The nanobody covered a patch of β-strands and adjoining loops on its target, a SpaA-like prealbumin fold domain-containing protein from Bacteroidota. This surface included a run of glycines and a mix of charged and small hydrophobic side chains.

Target sequence: MRKAGFIFLIGLSLASFRTVQLFNTSLTITVRDEVGNTVAGASVKLFETEENYTKETNSIAEGTTDAKGVAKFKKLKPAAYFVLVKKDDKDNAGGGEKIGKLEEGKFNKVTIVIQ

Starting nanobody sequence: QVQLQESGGGLVQAGGSLRLSCAASERNGGPYVMGWFRQGPGKEREFAAAILLFEGSTYYADSVKGRFTISRDNDKNTVYLQMNSLKPDDTAVYYCAASRSFNESRQYHPEFYAYWGQGTQVTVSS

Predicted complex (target, then binder):
């Protein structure tokens, strides 16, 4: 008499393998100033909630824009994020902080203007 | 912040044309993207068109491609929606929308637009 436990263990292994392959979601943020120039050296922080963004606590990722004004983030959950961008006296406050749900398993591209 | 004012709506016969305008009143530190959404009777607000104000790149919903053209007037912070070959199904309130950010894969979702006009009615009679 064969036991169902053998089949059950195989099923659990497949489920575990699938969860390891979840979400290779990336985000590229380009920062521009209010006249359209790209901004190098800008601080970029990602938050999962509006409260964390407002309090500037518990960021899930941080980066600095390169010479082309670009910051890249990899292996993100395909979730909505709030973004804080700062350079000198300029920031992205007052609009465009919420970048919405990222496309799962995709290369997401976002441009943010600071002023 | 950014204040948006639509104009140009009205009643037109099928096959006709209308030109909508949207003026942004806060140009200093103004939007990066401006666009148009529309909401027909009993329907959800849907994307129609958008333009990147610095690059000039344009984006259109499939339902309006070839019939609608979005353009900009950089001197006045105004965008236009030229609507040709209008159909009764184009009847809707048309909303101007703007944002200081642009998500290339998600520009068709209203949640990416931080500023909204009050809307202008377009009615296309058969």
């Amino acid at each position: 008499m064969r036991k169902a436990g053998f089949i059950f263990l195989i099923g659990l292994s497949l489920a575990s393998f699938r969860t390891v392959q979840l979400f290779n979601t990336s985000l590229t943020i380009t920062v521009r100033d209010e006249v359209g120039n790209t901004v190098a050296g800008a601080s970029v922080k990602l938050f999962e909630t509006e409260e964390n963004y407002t309090k500037e606590t518990n960021s899930i990722a941080e980066g600095t824009t390169d010479a082309k004004g670009v910051a890249k983030f990899k292996k993100l959950k395909p979730a909505a994020y709030f973004v804080l961008v700062k350079k000198d006296d300029k920031d992205n406050a007052g609009g465009g902080e919420k970048i919405g749900k990222l496309e799962e398993g995709k290369f997401n591209k976002v441009t943010i203007v600071i002023q | 912040q950014v204040q948006l004012q639509e104009s140009g709506g009205g009643l037109v016969q099928a096959g006709g044309s209308l030109r909508l305008s949207c003026a942004a009143s806060e140009r200093n530190g103004g939007p990066y993207v401006m666009g148009w959404f529309r909401q027909g009777p009993g329907k959800e607000r849907e994307f129609a068109a958008a333009i990147l104000l610095f690059e000039g790149s344009t984006y259109y919903a499939d339902s309006v491609k070839g019939r609608f053209t979005i353009s900009r007037d950089n001197d006045k912070n105004t965008v236009y929606l030229q609507m040709n070959s209008l159909k009764p199904d184009d009847t809707a309130v048309y909303y101007c929308a703007a944002s200081r950010s642009f998500n290339e894969s998600r520009q068709y979702h209203p949640e990416f637009y931080a500023y909204w006009g009050q809307g202008t009615q377009v009615t296309v009679s058969s």

All structures and binding effects described here were computed, and none was measured. Residues are numbered sequentially along each chain, without an antibody numbering scheme. Each trial made one substitution in the best binder so far, called the reference.

## Trial 1: S101T

S101, in the binder's CDR3 loop, hydrogen-bonded to the backbone of target G96 and lay against G96 and I112. The S101T mutant looked no better or worse in the prediction and was not kept. Threonine preserved the hydrogen bond but lost the packing, so its extra methyl group apparently brought no net benefit in this setting.

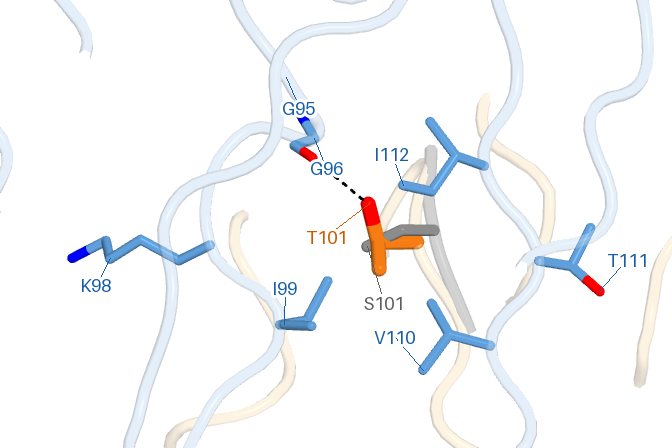
S101T is shown with the old side chain in gray, the new one in orange, and nearby target residues, including G95, G96 and I112, in blue. In every panel, a dashed line is a polar contact in that particular model; only those that persist from model to model count as bonds in the text.

## Trial 2: S105A

S105 in CDR3 rested against target E103. For this binder, S105A was predicted to be neutral, and the reference stayed as it was. Alanine made the same contact, suggesting that the serine hydroxyl contributed little.

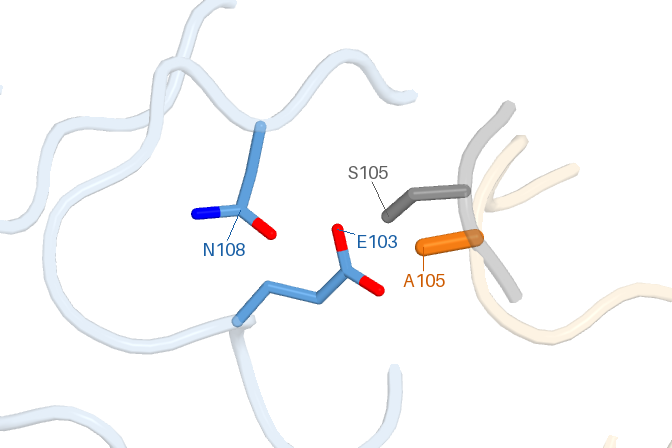
S105A is shown with target E103 and N108.

## Trial 3: R106W

R106 in CDR3 formed a hydrogen bond with the backbone of target K101. R106W was predicted to leave binding essentially unchanged and was set aside. Tryptophan retained that bond and packed against target G100 and K101, while binder F112 lost contact with target I99. The gains and the loss may have offset each other.

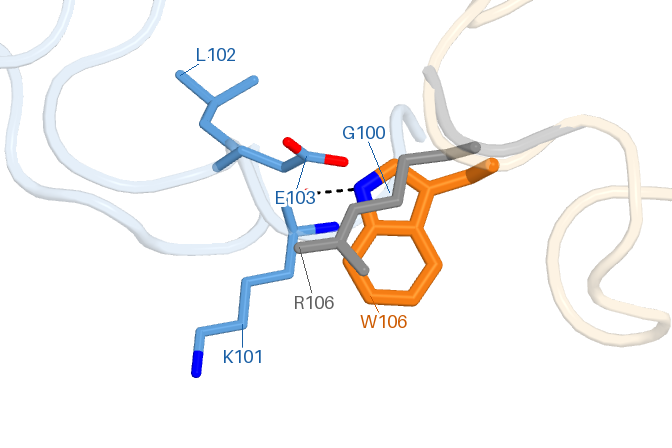
R106W appears beside target G100, K101, L102 and E103.

## Trial 4: Y32N

Y32 in CDR1 sat against T111 and V113 on a target strand. After Y32N, the binder showed a loss in predicted affinity relative to the reference, so tyrosine stayed. The variant could not be placed on the target with confidence. Asparagine, smaller and more polar, probably could not cover these β-branched side chains as the aromatic ring had.

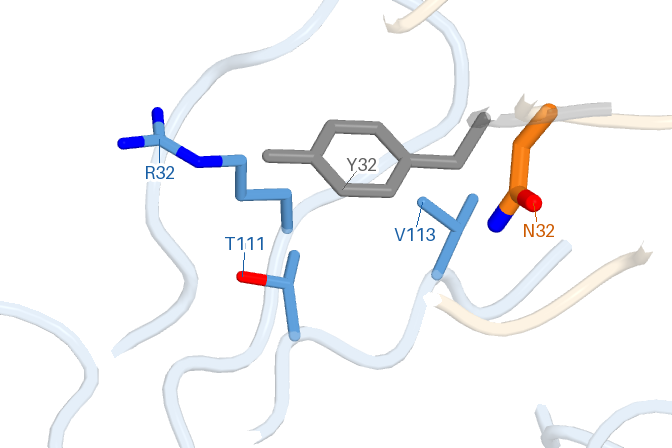
Y32N is shown with target R32, T111 and V113.

## Trial 5: E111T

E111 in CDR3 only grazed target K98, G100 and K101. The E111T mutant looked like a step backward in the prediction and was dropped. Threonine made no consistent contact with the target. Direct contacts explained little here, but removing a negative charge near the lysines may have cost some longer-range attraction.

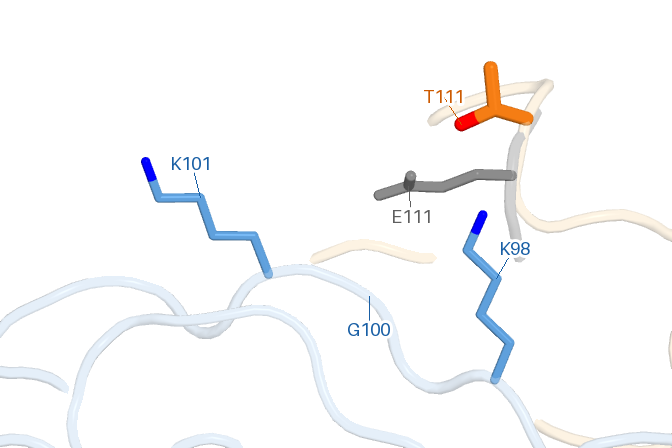
E111T appears with target K98, G100 and K101.

## Trial 6: N103E

N103 in CDR3 hydrogen-bonded to the backbone of target I99 and touched V110. N103E was predicted to help binding, and the variant became the reference.

Glutamate packed against target I99 and V110, and the hydrogen bond moved to the backbone of G100. Elsewhere, binder S105 lost its packing with target E103, as did binder F112 with target I99 and G100. The longer side chain seemingly fitted between loop and strand well enough to outweigh those losses.

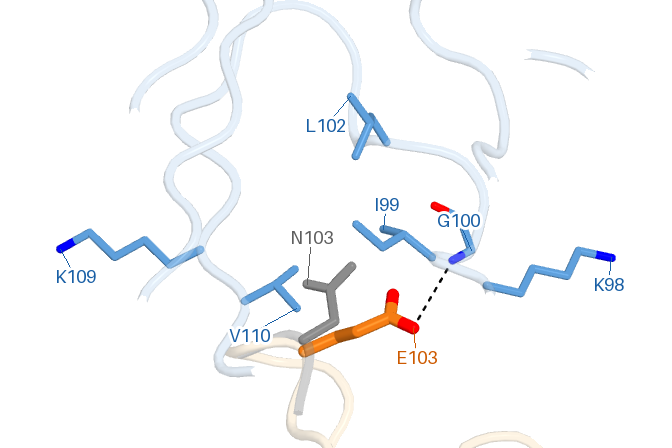
N103E is shown among target residues including I99, G100 and V110.

## Trial 7: E55D

E55 in CDR2 formed a salt bridge with target R32. In the calculations, E55D weakened binding greatly, and it was rejected. No reliable model of the complex emerged. Aspartate has the same charge but is one methylene shorter, so the salt bridge probably depended on the reach of glutamate.

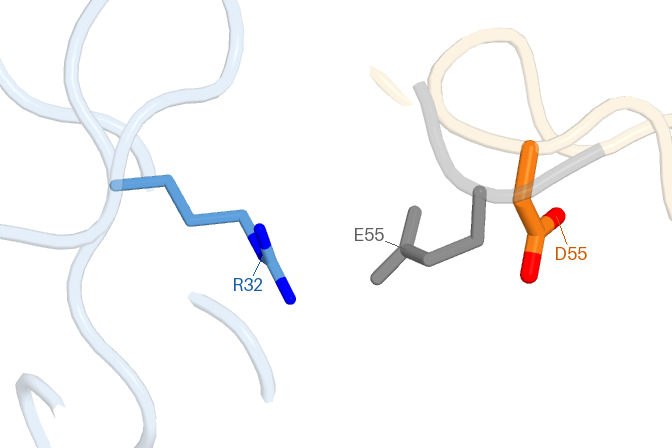
E55D is shown with target R32.

## Trial 8: Y32L

Leucine replaced binder Y32, whose ring lay over target T111 and V113. After Y32L, predicted affinity fell far below that of the reference, which was retained. The binding geometry was too uncertain to assign new contacts. Hydrophobicity alone appeared insufficient, since branched leucine lacks the flat face, length and hydroxyl of tyrosine.

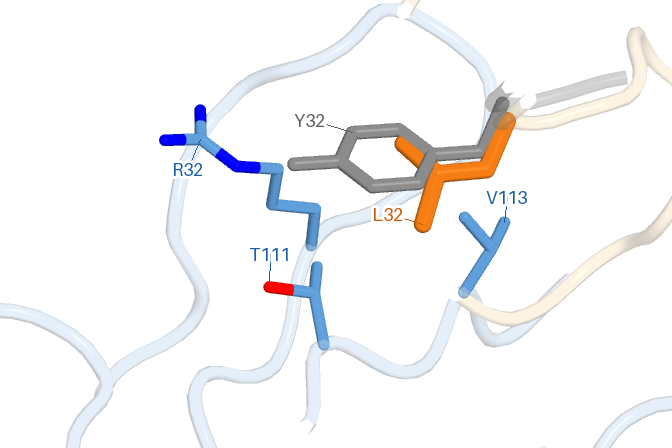
Y32L appears alongside target R32, T111 and V113.

## Trial 9: F102S

F102 in CDR3 made a backbone-to-backbone hydrogen bond with target T111. The F102S mutant was computed to be a setback and was not adopted. Serine kept the bond, so the contacts did not account for the decline. The phenyl ring may have helped hold CDR3 in a shape suited to pairing with the target strand.

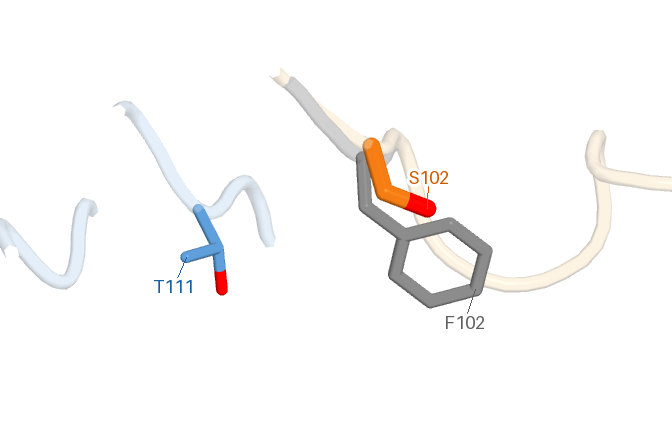
F102S is shown next to target T111.

## Trial 10: Y32R

Arginine took the place of binder Y32, the CDR1 residue contacting target T111 and V113. For this binder, Y32R was predicted to hinder binding severely, and it was discarded. No dependable bound arrangement was found. The substitution removed the ring and may also have brought a positive charge close to the target's own R32. Loss of aromatic packing was the simplest explanation common to asparagine, leucine and arginine.

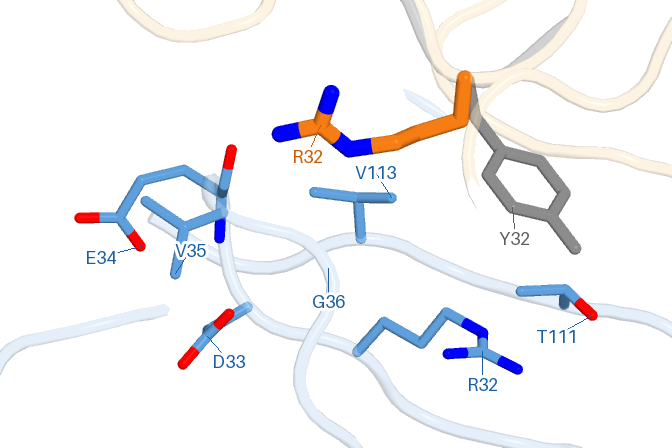
Y32R is laid onto the earlier design's pose, with target residues including R32, T111 and V113.

## Trial 11: F112S

F112 in CDR3 made only glancing contact with target G100 in the reference. F112S was predicted to strengthen binding and was carried forward with N103E.

Serine had no persistent target contact. Binder R106, however, now packed against target G100 and gave up its hydrogen bond to the backbone of K101. Removing a bulky ring that had little remaining role at the interface may have let CDR3 settle differently against this target loop.

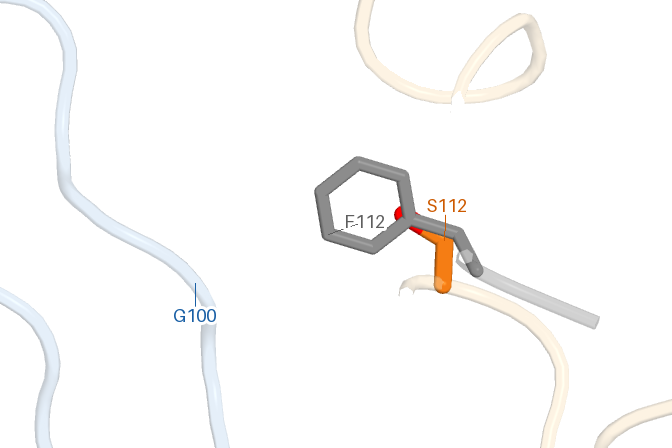
F112S is shown with target G100.

## Trial 12: F54Y

F54 in CDR2 lay against the target loop residues V35 and G36. With F54Y, the binder was expected to have lower affinity than the reference, so phenylalanine was kept.

Tyrosine maintained the packing and added a hydrogen bond to the backbone of target E34, but binder R100 lost its hydrogen bond to target Q115. Accommodating the hydroxyl may have shifted the binder, or the new bond may not have repaid the cost of stripping water from its partners.

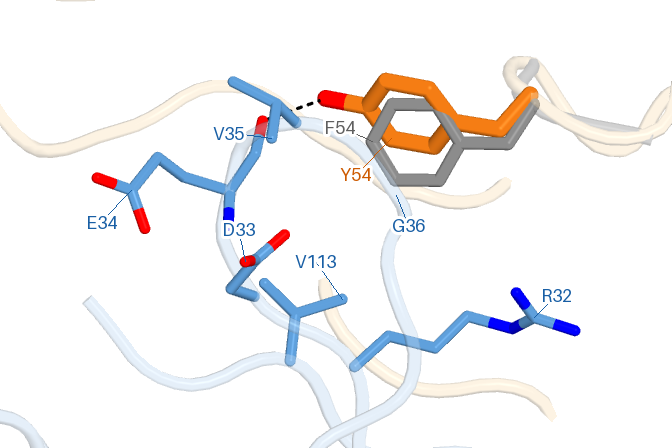
F54Y appears with target residues including E34, V35 and G36.

## Trial 13: L53W

L53 in CDR2 had no stable contact with the target. The L53W mutant looked like a weaker binder in the prediction and was not retained. Tryptophan did not engage the target either, although neighboring binder F54 gained contact with target E34. The contacts left the result unexplained, but the large indole may have disturbed CDR2.

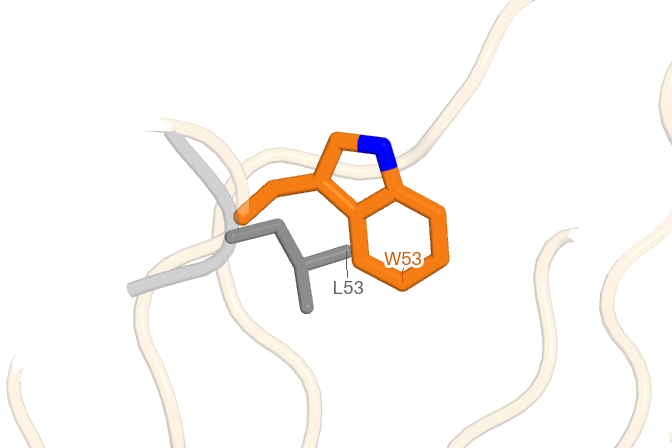
L53W is shown with no target residue close enough to be drawn.

## Trial 14: S101T

S101T was made in the reference carrying N103E/F112S, where binder S101 packed only against target I112. For this binder, the substitution was predicted to improve binding, and it joined the reference.

Threonine packed against target G96 instead and hydrogen-bonded to the backbone of G95 and G96. Its own backbone paired with G95, as did that of binder R100. The β-branched side chain may have steadied CDR3 against the glycine-rich loop. Because S101T had been neutral in trial 1, its benefit appeared to depend on N103E, F112S or both.

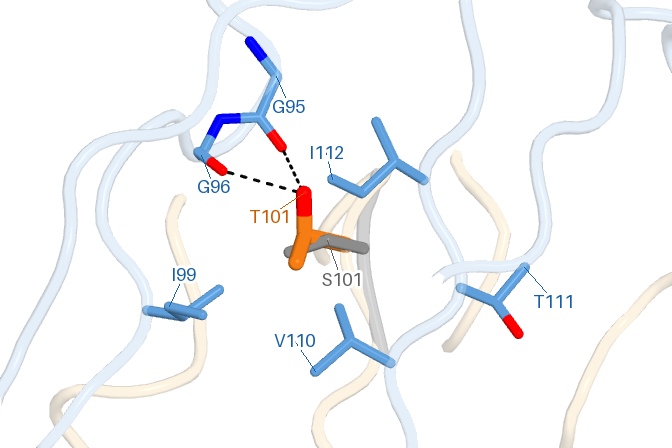
S101T is shown with target residues including G95, G96 and I112.

## Trial 15: R106S

R106 in CDR3 rested on target G100. After R106S, the binder showed a large loss in predicted affinity, and the reference was unchanged.

Serine made no lasting target contact, and binder R100 and T101 both lost their backbone pairing with target G95. Tryptophan had been tolerated here, although in the starting design, so side-chain bulk probably mattered more than charge. A large residue lying over target G100 may have braced the rest of CDR3.

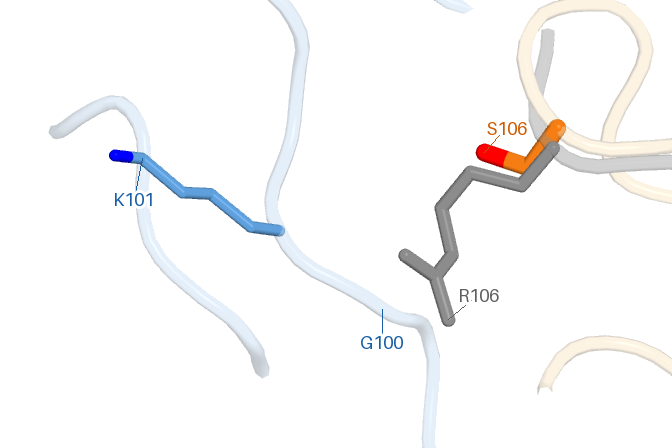
R106S appears with target G100 and K101.

## The final design

The best design carried N103E/F112S/S101T, all in CDR3. It was predicted to bind far better than the starting nanobody, and its interface was modelled with confidence.

Final nanobody sequence: QVQLQESGGGLVQAGGSLRLSCAASERNGGPYVMGWFRQGPGKEREFAAAILLFEGSTYYADSVKGRFTISRDNDKNTVYLQMNSLKPDDTAVYYCAASRTFEESRQYHPESYAYWGQGTQVTVSS

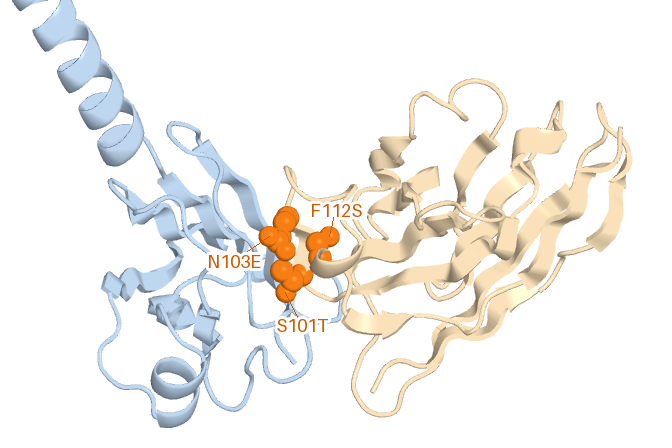
The whole final complex is shown with the target in pale blue, the binder in pale orange, and the side chains changed by N103E/F112S/S101T as orange spheres.

## What the target wants from a binder

The predictions favored a CDR3 that engaged the target's backbone. Binder R100, F102 and E104 paired along the strand at target V113, T111 and K109, respectively, while binder R100, T101 and Y115 held the G94–G96 loop. Within CDR3, the preferred side chains were glutamate at 103, a small serine at 112 and, with those in place, threonine at 101. A large residue at 106, phenylalanine at 102 and glutamate at 111 were worth keeping, whereas 105 tolerated alanine.

Outside CDR3, the predictions favored tyrosine at binder position 32 over target T111 and V113, phenylalanine at 54 against target V35 and G36, and glutamate at 55 to reach target R32. The changes most to be avoided were replacing binder Y32 with a nonaromatic residue, shortening E55 and truncating R106. Adding a hydroxyl at 54 or bulk at 53 also lowered predicted binding, even though each produced a new contact.